Scientist: The target is a SWIM-type domain-containing protein from an uncultured Caudovirales phage.

Target sequence: MKGAPSMPDWRTLQLFLENDGVHEVEADSEDYQKMRCTCPMYKSGRRCKHMRYVRKRLEENGGTYSIQIPSEVADDVVVSAMKDPAVFRQFIIDHAKIEVIE

Starting minibinder: MKEKILSVLKKIKNYKPFDFGLGKNISKNIEEQYLFKTEDGKYLLFEKKNGKYLLLHFEFKKESPISLHIIFIDAKSEEEFLEKLEEKIEKILQ

A model of the two together, with the target as the first chain:
């Protein structure tokens, strides 16, 4: 049995705009308590304001994270993105609202 | 599992199975994936992977932003999952 260990199945939840670029928060589809971020603060200390923002919203909504998508995006585009995590990530990059934390 | 999910959803709203023709490209780690749709533009994708459940839900409304919901359900049994599914969908649709 041997397993390759169970690897996290990262799903992009939110993009954030900062002065140094855009950063991405992902959660493990199997356990949303497991998160990561691409920002320097996360890489150095494993904690950052972006993860705090996402975790707060997940906890407030009982494990649901909600994303706003422009109304002109066609239904079939959204459905196609939902069915494939790699397509979903690109869909979020292309269409989802990018957040700014003050 | 599909029919049990449908039975729960139909208590709330008339969801129907929906075959979008995209199942051929399912990630190799996905055990089950089902899509459901209502006539008024609500979509629910159910996904089971490594014994865990993920739901994505959205609603198309003309000229309104789409709210896409990524729903994590932590359930230790099928019965618990179905109970939580009902609760989550009721909340989204209220």
């Amino acid at each position: 049995m041997k397993g390759a260990p169970s690897m996290p199945d990262w799903r992009t939840l939110q993009l954030f705009l900062e002065n140094d670029g855009v950063h991405e928060v992902e959660a493990d589809s199997e356990d949303y308590q497991k998160m990561r971020c691409t920002c320097p603060m996360y890489k150095s200390g494993r904690r950052c304001k972006h993860m705090r923002y996402v975790r707060k919203r997940l906890e407030e909504n009982g494990g649901t994270y909600s994303i706003q998508i422009p109304s002109e995006v066609a239904d079939d585009v959204v459905v196609s993105a939902m069915k494939d995590p790699a397509v979903f990530r690109q869909f979020i990059i292309d269409h989802a609202k990018i957040e700014v934390i003050e | 599992m599909k029919e049990k999910i449908l039975s729960v959803l139909k208590k709330i709203k008339n969801y129907k199975p929906f075959d979008f023709g995209l199942g051929k490209n399912i990630s190799k780690n996905i055990e089950e994936q089902y899509l459901f749709k209502t006539e008024d533009g609500k979509y629910l994708l159910f996904e089971k992977k490594n014994g865990k459940y993920l739901l994505l839900h959205f609603e198309f409304k003309k000229e309104s932003p789409i709210s896409l919901h990524i729903i994590f359900i932590d359930a230790k049994s099928e019965e618990e999952f179905l109970e939580k599914l009902e609760e989550k969908i009721e909340k989204i649709l209220q």

Colleague: Every structure and every shift in binding here is computed, not measured.

Scientist: The first step changes the binder by K49G/L56Q. What happens?

Colleague: It is much less likely to bind, by the model. Binder K49, on strand 2, forms a salt bridge with target D9, and L56, on strand 3, rests against target M82. The variant cannot be placed reliably on the target. Losing the charge pair or putting a polar amide beside methionine could be responsible.

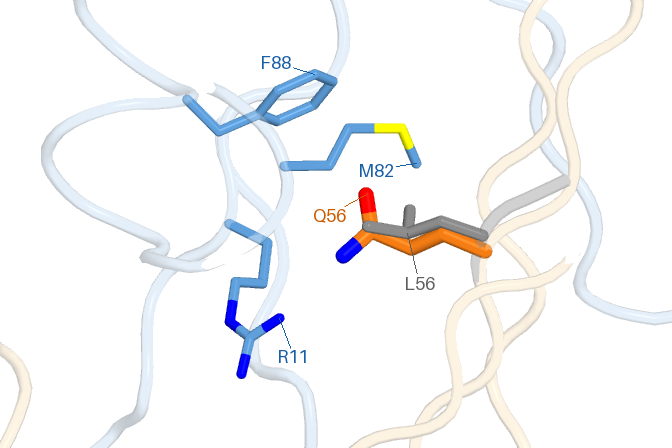
L56Q near target R11, M82 and F88, with the old side chain gray, the new one orange and target residues blue. In every panel, a dashed line is a polar contact in that particular model; only those that persist from model to model count as bonds in the text.

Scientist: What about S67N, on strand 4 of the starting binder?

Colleague: That is predicted to bind more tightly, and it becomes the running best. Serine hydrogen-bonds to target Q68, whereas asparagine only grazes target I67 and Q68. Binder E47 also no longer sits near the like-charged target D9, which may help, but the local contacts don't explain the gain.

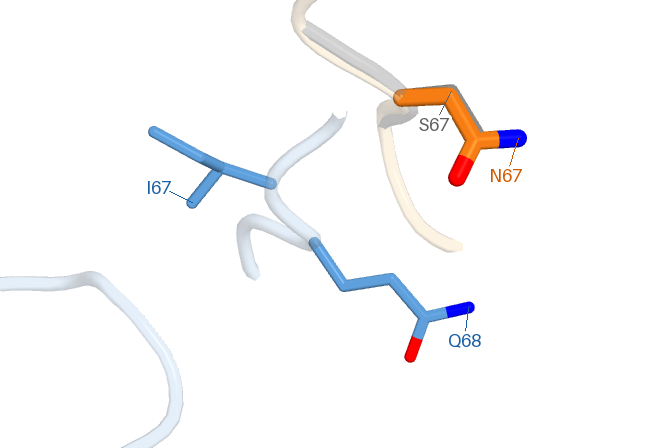
S67N beside target I67 and Q68.

Scientist: Keeping N67, how does I70M/I71F fare?

Colleague: The modelled interaction gets far weaker. Binder I70 nestles among target L13, I67 and F88 while its backbone pairs with target Y65, and binder I71 touches target T64. No dependable complex emerges afterward. Both changes remove beta-branched residues, which favor strands, so strand 4 may suffer in shape as well as fit.

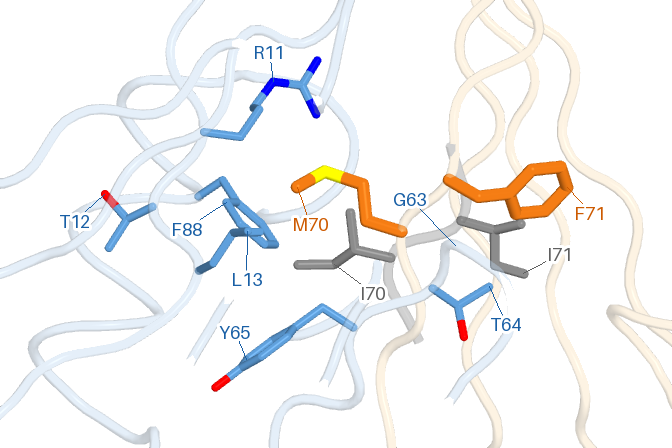
I70M/I71F with target L13, T64, Y65 and F88.

Scientist: And S64P/H69R?

Colleague: It is a much poorer predicted binder. In the running best, loop residue S64 just brushes target S71, while H69 on strand 4 lies against target T64 and hydrogen-bonds to target S66. The variant's position is uncertain. Proline may constrain the loop, or arginine may fit badly where the compact ring sits.

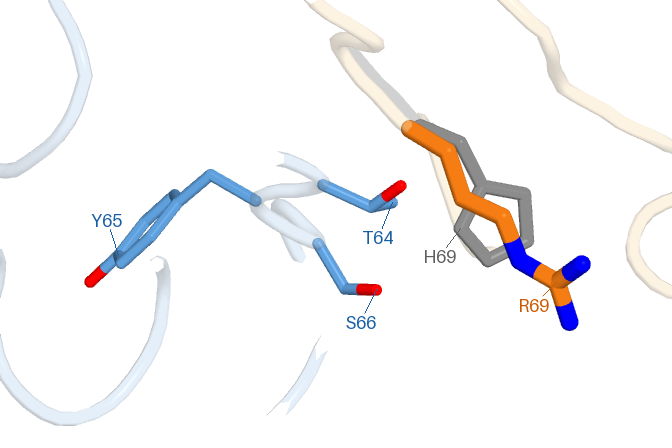
H69R beside target T64, Y65 and S66.

Scientist: Suppose the pair is S64P/I70F instead.

Colleague: Binding is predicted to be far weaker, with no trustworthy placement. Phenylalanine might crowd the hydrophobic patch of target L13, I67 and F88 that isoleucine occupies. However, this step shares S64P with the previous one, and neither separates the proline from its partner.

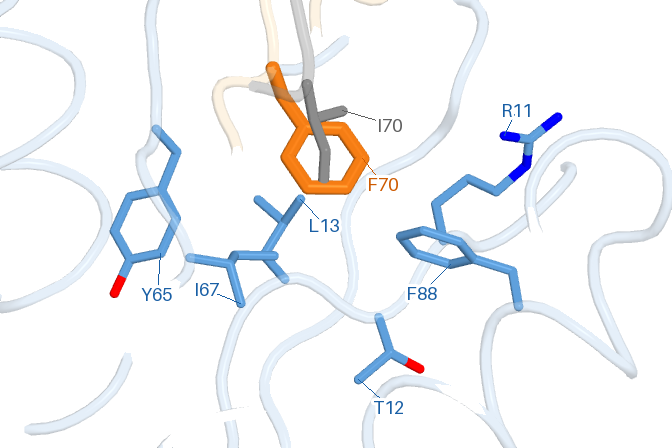
I70F among target L13, Y65, I67 and F88.

Scientist: What does L56F/I66V do?

Colleague: The modelled interaction gets stronger, and both changes carry forward. Binder F56 keeps leucine's contacts with target M82 and F88, neighbors that suit an aromatic ring. On strand 4, V66 retains the backbone hydrogen bond to target I69, but its packing shifts from that residue to target S71. Binder K62 and S64 also gain hydrogen bonds to S71. Either change could supply the benefit.

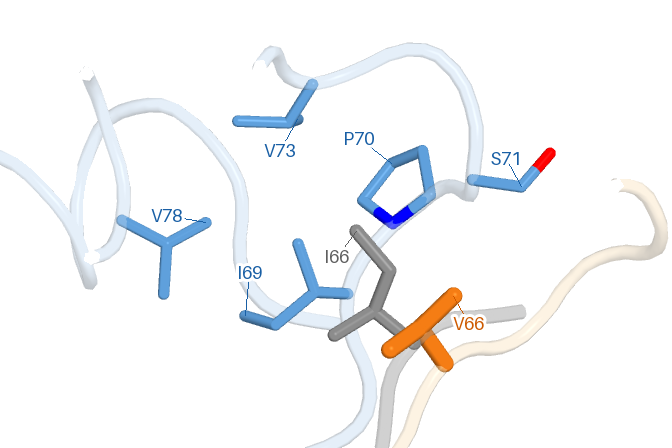
I66V near target I69, P70 and S71.

Scientist: From there, what comes of N25Q/L68T?

Colleague: By the model, it is far less likely to bind. Binder N25, in a loop, hardly reaches target K83 and D84. L68, on strand 4, pairs with the backbone of target I67 and fits against target V78, M82 and F88. The variant has no convincing bound arrangement. A small polar threonine in that oily cluster is the likelier cause, though it isn't tested alone.

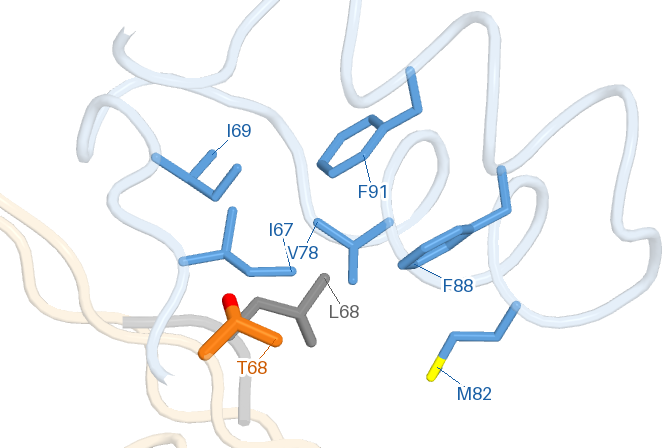
L68T amid target I67, V78, M82 and F88.

Scientist: How about F20M by itself?

Colleague: Predicted binding is about the same, so the running best keeps F20. That loop residue leans on target D76 and V79, while methionine makes no lasting contact. This suggests that the ring's contacts contribute little.

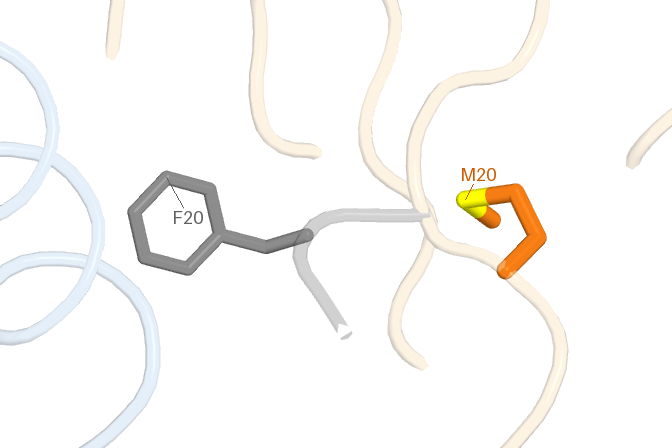
F20M, with the old binder superimposed on the new pose and no target residue near enough to draw.

Scientist: What is the result of N50L/L68P?

Colleague: A far poorer predicted binder, with no reliable docking. Binder N50, in a loop, hydrogen-bonds to target E30, which a leucine side chain cannot do. Proline at binder position 68 lacks the backbone NH used in strand pairing, so it could disrupt the link to target I67 as well as leucine's hydrophobic packing.

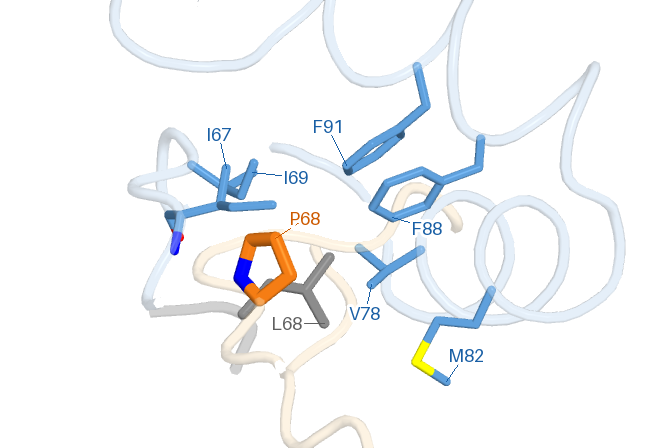
L68P, with the variant overlaid on the earlier design's pose, near target I67, V78, M82 and F88.

Scientist: And if the changes are S64N/V66A?

Colleague: The design is predicted to bind much more weakly. Binder S64 hydrogen-bonds to target S71, which asparagine scarcely reaches. A66 keeps the backbone bond to target I69 but loses valine's packing on S71. Binder F58 also loses contact with target D75, V79 and M82, so the loosening seems to spread beyond the changed sites.

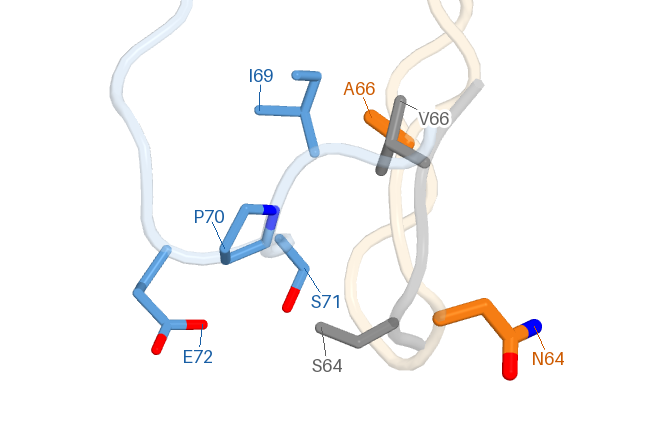
S64N/V66A beside target I69, P70, S71 and E72.

Scientist: Where does F56Y/F60H lead?

Colleague: To a better predicted binder, now the running best. Binder Y56 still lies against target M82 and F88 and adds a hydrogen bond to target R11. Loop residue H60 preserves phenylalanine's contact with target D75 and hydrogen-bonds to it too. Each ring now offers a polar group to a charged neighbor, a plausible benefit, although their shares can't be separated.

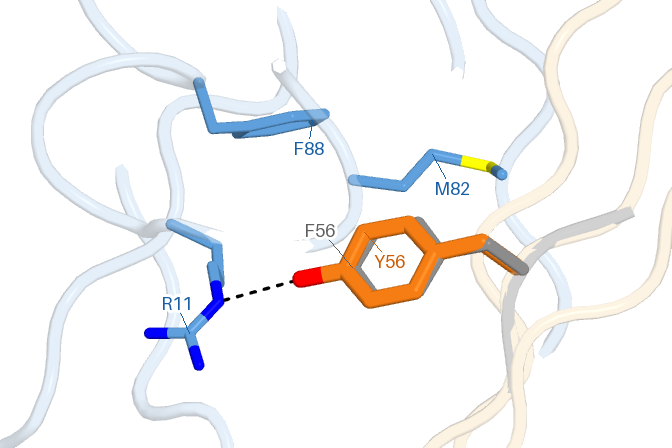
F56Y with target R11, M82 and F88.

Scientist: With those in place, what about L45K/K49P?

Colleague: The modelled interaction is essentially unchanged, and neither is kept. On strand 2, binder L45 touches target M82 and K83; lysine stays against M82 and hydrogen-bonds to its backbone. P49 trades the salt bridge with target D9 for contact with target S29. That bridge seems dispensable here, which casts some suspicion on L56Q in the first step.

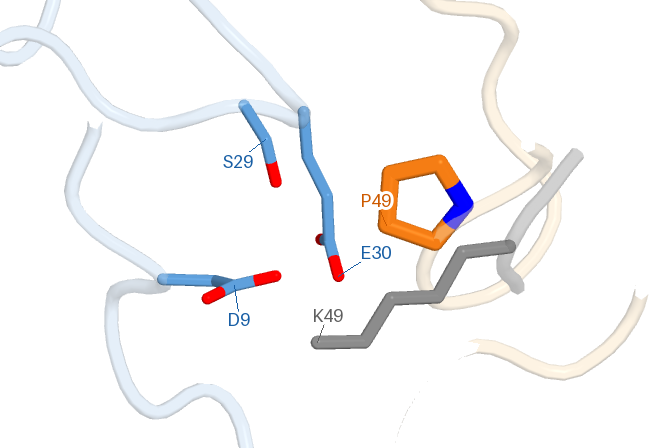
K49P near target D9, S29 and E30.

Scientist: How does N50H/L54K compare with the running best?

Colleague: It is predicted to bind far more weakly. Binder H50 reproduces asparagine's hydrogen bond and packing with target E30. On strand 3, K54 still touches target S29, as leucine does, but brings a positive charge close to target R11. Repulsion is a reasonable explanation, though the pair doesn't isolate it.

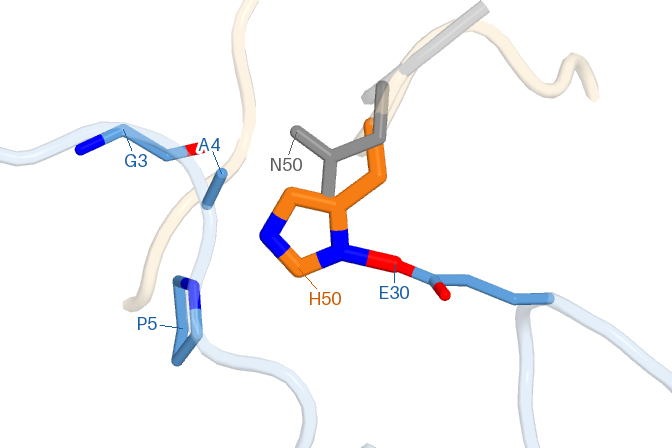
N50H with target G3, A4, P5 and E30.

Scientist: What happens with I70F/I71E?

Colleague: The modelled interaction becomes much weaker. Binder F70 keeps isoleucine's partners, and E71 adds a hydrogen bond to target T64. Farther away, binder K62 and S64 lose backbone-mediated hydrogen bonds with target S71. Perhaps accommodating the new side chains shifts strand 4 at the expense of the loop before it.

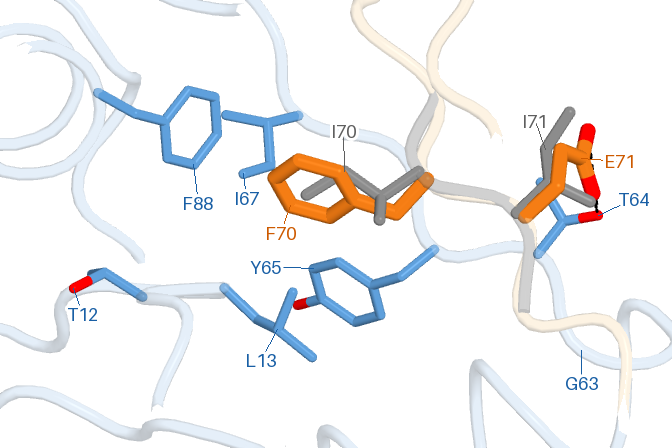
I70F/I71E among target L13, T64, Y65, I67 and F88.

Scientist: And F58Y/N67K?

Colleague: It is about as likely to bind, by the model, so the running best stands. On strand 3, Y58 retains phenylalanine's contacts with target D75 and V78, reaches target I69 and hydrogen-bonds to D75. Binder position 67 only skims the target with either residue. An extra hydrogen bond evidently need not bring a net gain.

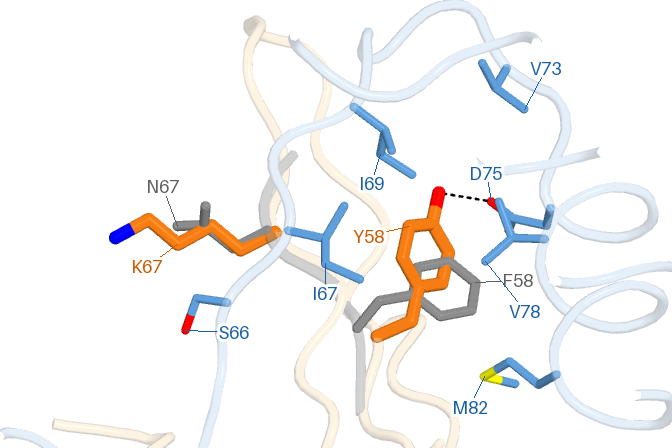
F58Y/N67K near target S66, I67, I69, D75 and V78.

Scientist: What does the model make of Y56F/F72K?

Colleague: It is a much poorer predicted binder, and its placement is unresolved. Binder F72, on strand 4, sits against target S29, Y32 and L58 and pairs with the backbone of target G63. Y56F removes the hydroxyl available to target R11, but an earlier running best carries F56. I therefore suspect mainly the charged lysine on a largely hydrophobic patch.

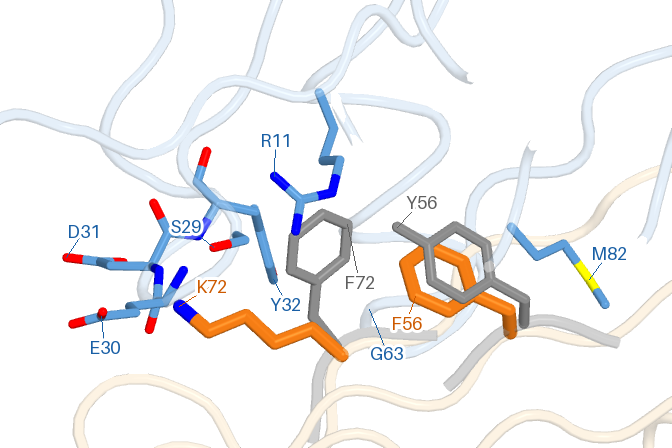
Y56F/F72K, with the variant overlaid on the earlier design's pose, near target R11, S29, Y32 and M82.

Scientist: How about E63D/V66I?

Colleague: Predicted binding holds roughly level, and the changes aren't adopted. Either acid at binder loop position 63 makes only glancing contact with target S71. I66 keeps the backbone bond to target I69 and packs there instead of on S71. Binder K62 and S64 lose hydrogen bonds to S71 while H60 gains one, possibly compensating.

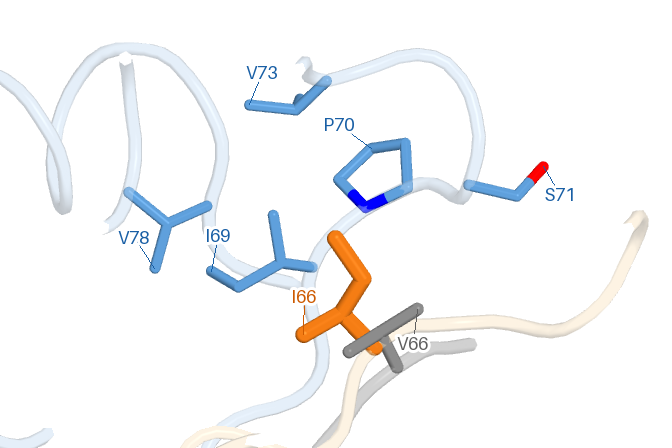
V66I beside target I69, P70 and S71.

Scientist: What follows from Y56L/H60F?

Colleague: The design is predicted to bind more weakly. Binder L56 still contacts target M82 and F88, and F60 still meets target D75, but their hydrogen bonds to target R11 and D75 are gone. Binder L68 also loses touch with target V78. This supports a role for the polar rings, again as a pair.

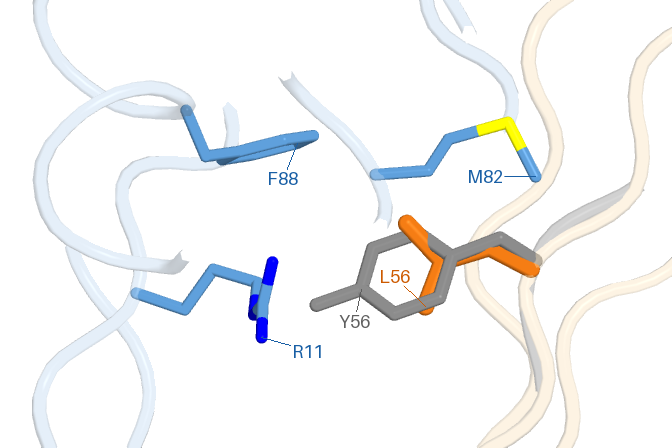
Y56L with target R11, M82 and F88.

Scientist: Which design is best overall?

Colleague: The one carrying L56Y/F60H/I66V/S67N. It is predicted to bind far more tightly than the start, and its interface is modelled with confidence.

Final sequence: MKEKILSVLKKIKNYKPFDFGLGKNISKNIEEQYLFKTEDGKYLLFEKKNGKYLLYHFEHKKESPVNLHIIFIDAKSEEEFLEKLEEKIEKILQ

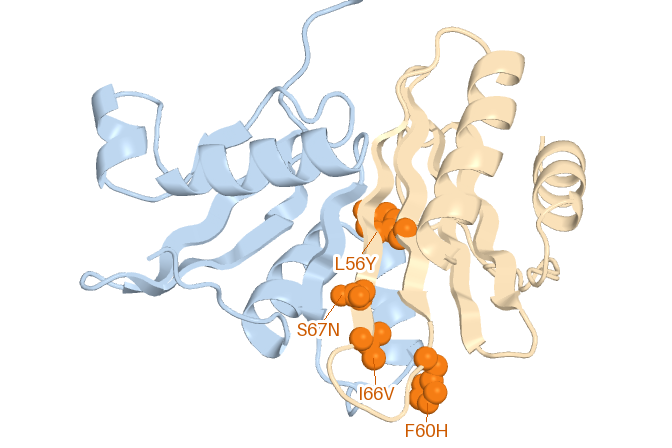
The whole final complex, with the target pale blue, the binder pale orange and side chains that differ from the start as orange spheres.

Scientist: So what does this target want from a binder?

Colleague: The predictions favor a strand that pairs with the target's backbone, through binder positions 66, 68, 70 and 72 opposite target I69, I67, Y65 and G63. Those positions do best with hydrophobic side chains: valine or isoleucine at 66, leucine at 68, isoleucine at 70 and phenylalanine at 72.

Beside that strand, they favor rings that both pack and hydrogen-bond, with binder Y56 against target M82, F88 and R11, and binder H60 at target D75. Serine at binder 64 suits target S71, and asparagine is preferred to serine at binder 67, for unclear reasons. Binder positions 20, 45, 49 and 63 appear more tolerant.

The predictions argue against proline or a small polar residue at binder 68, alanine at 66, extra bulk at 70, lysine at 72 and positive charge near target R11. These warnings all come from paired changes, so each remains an inference.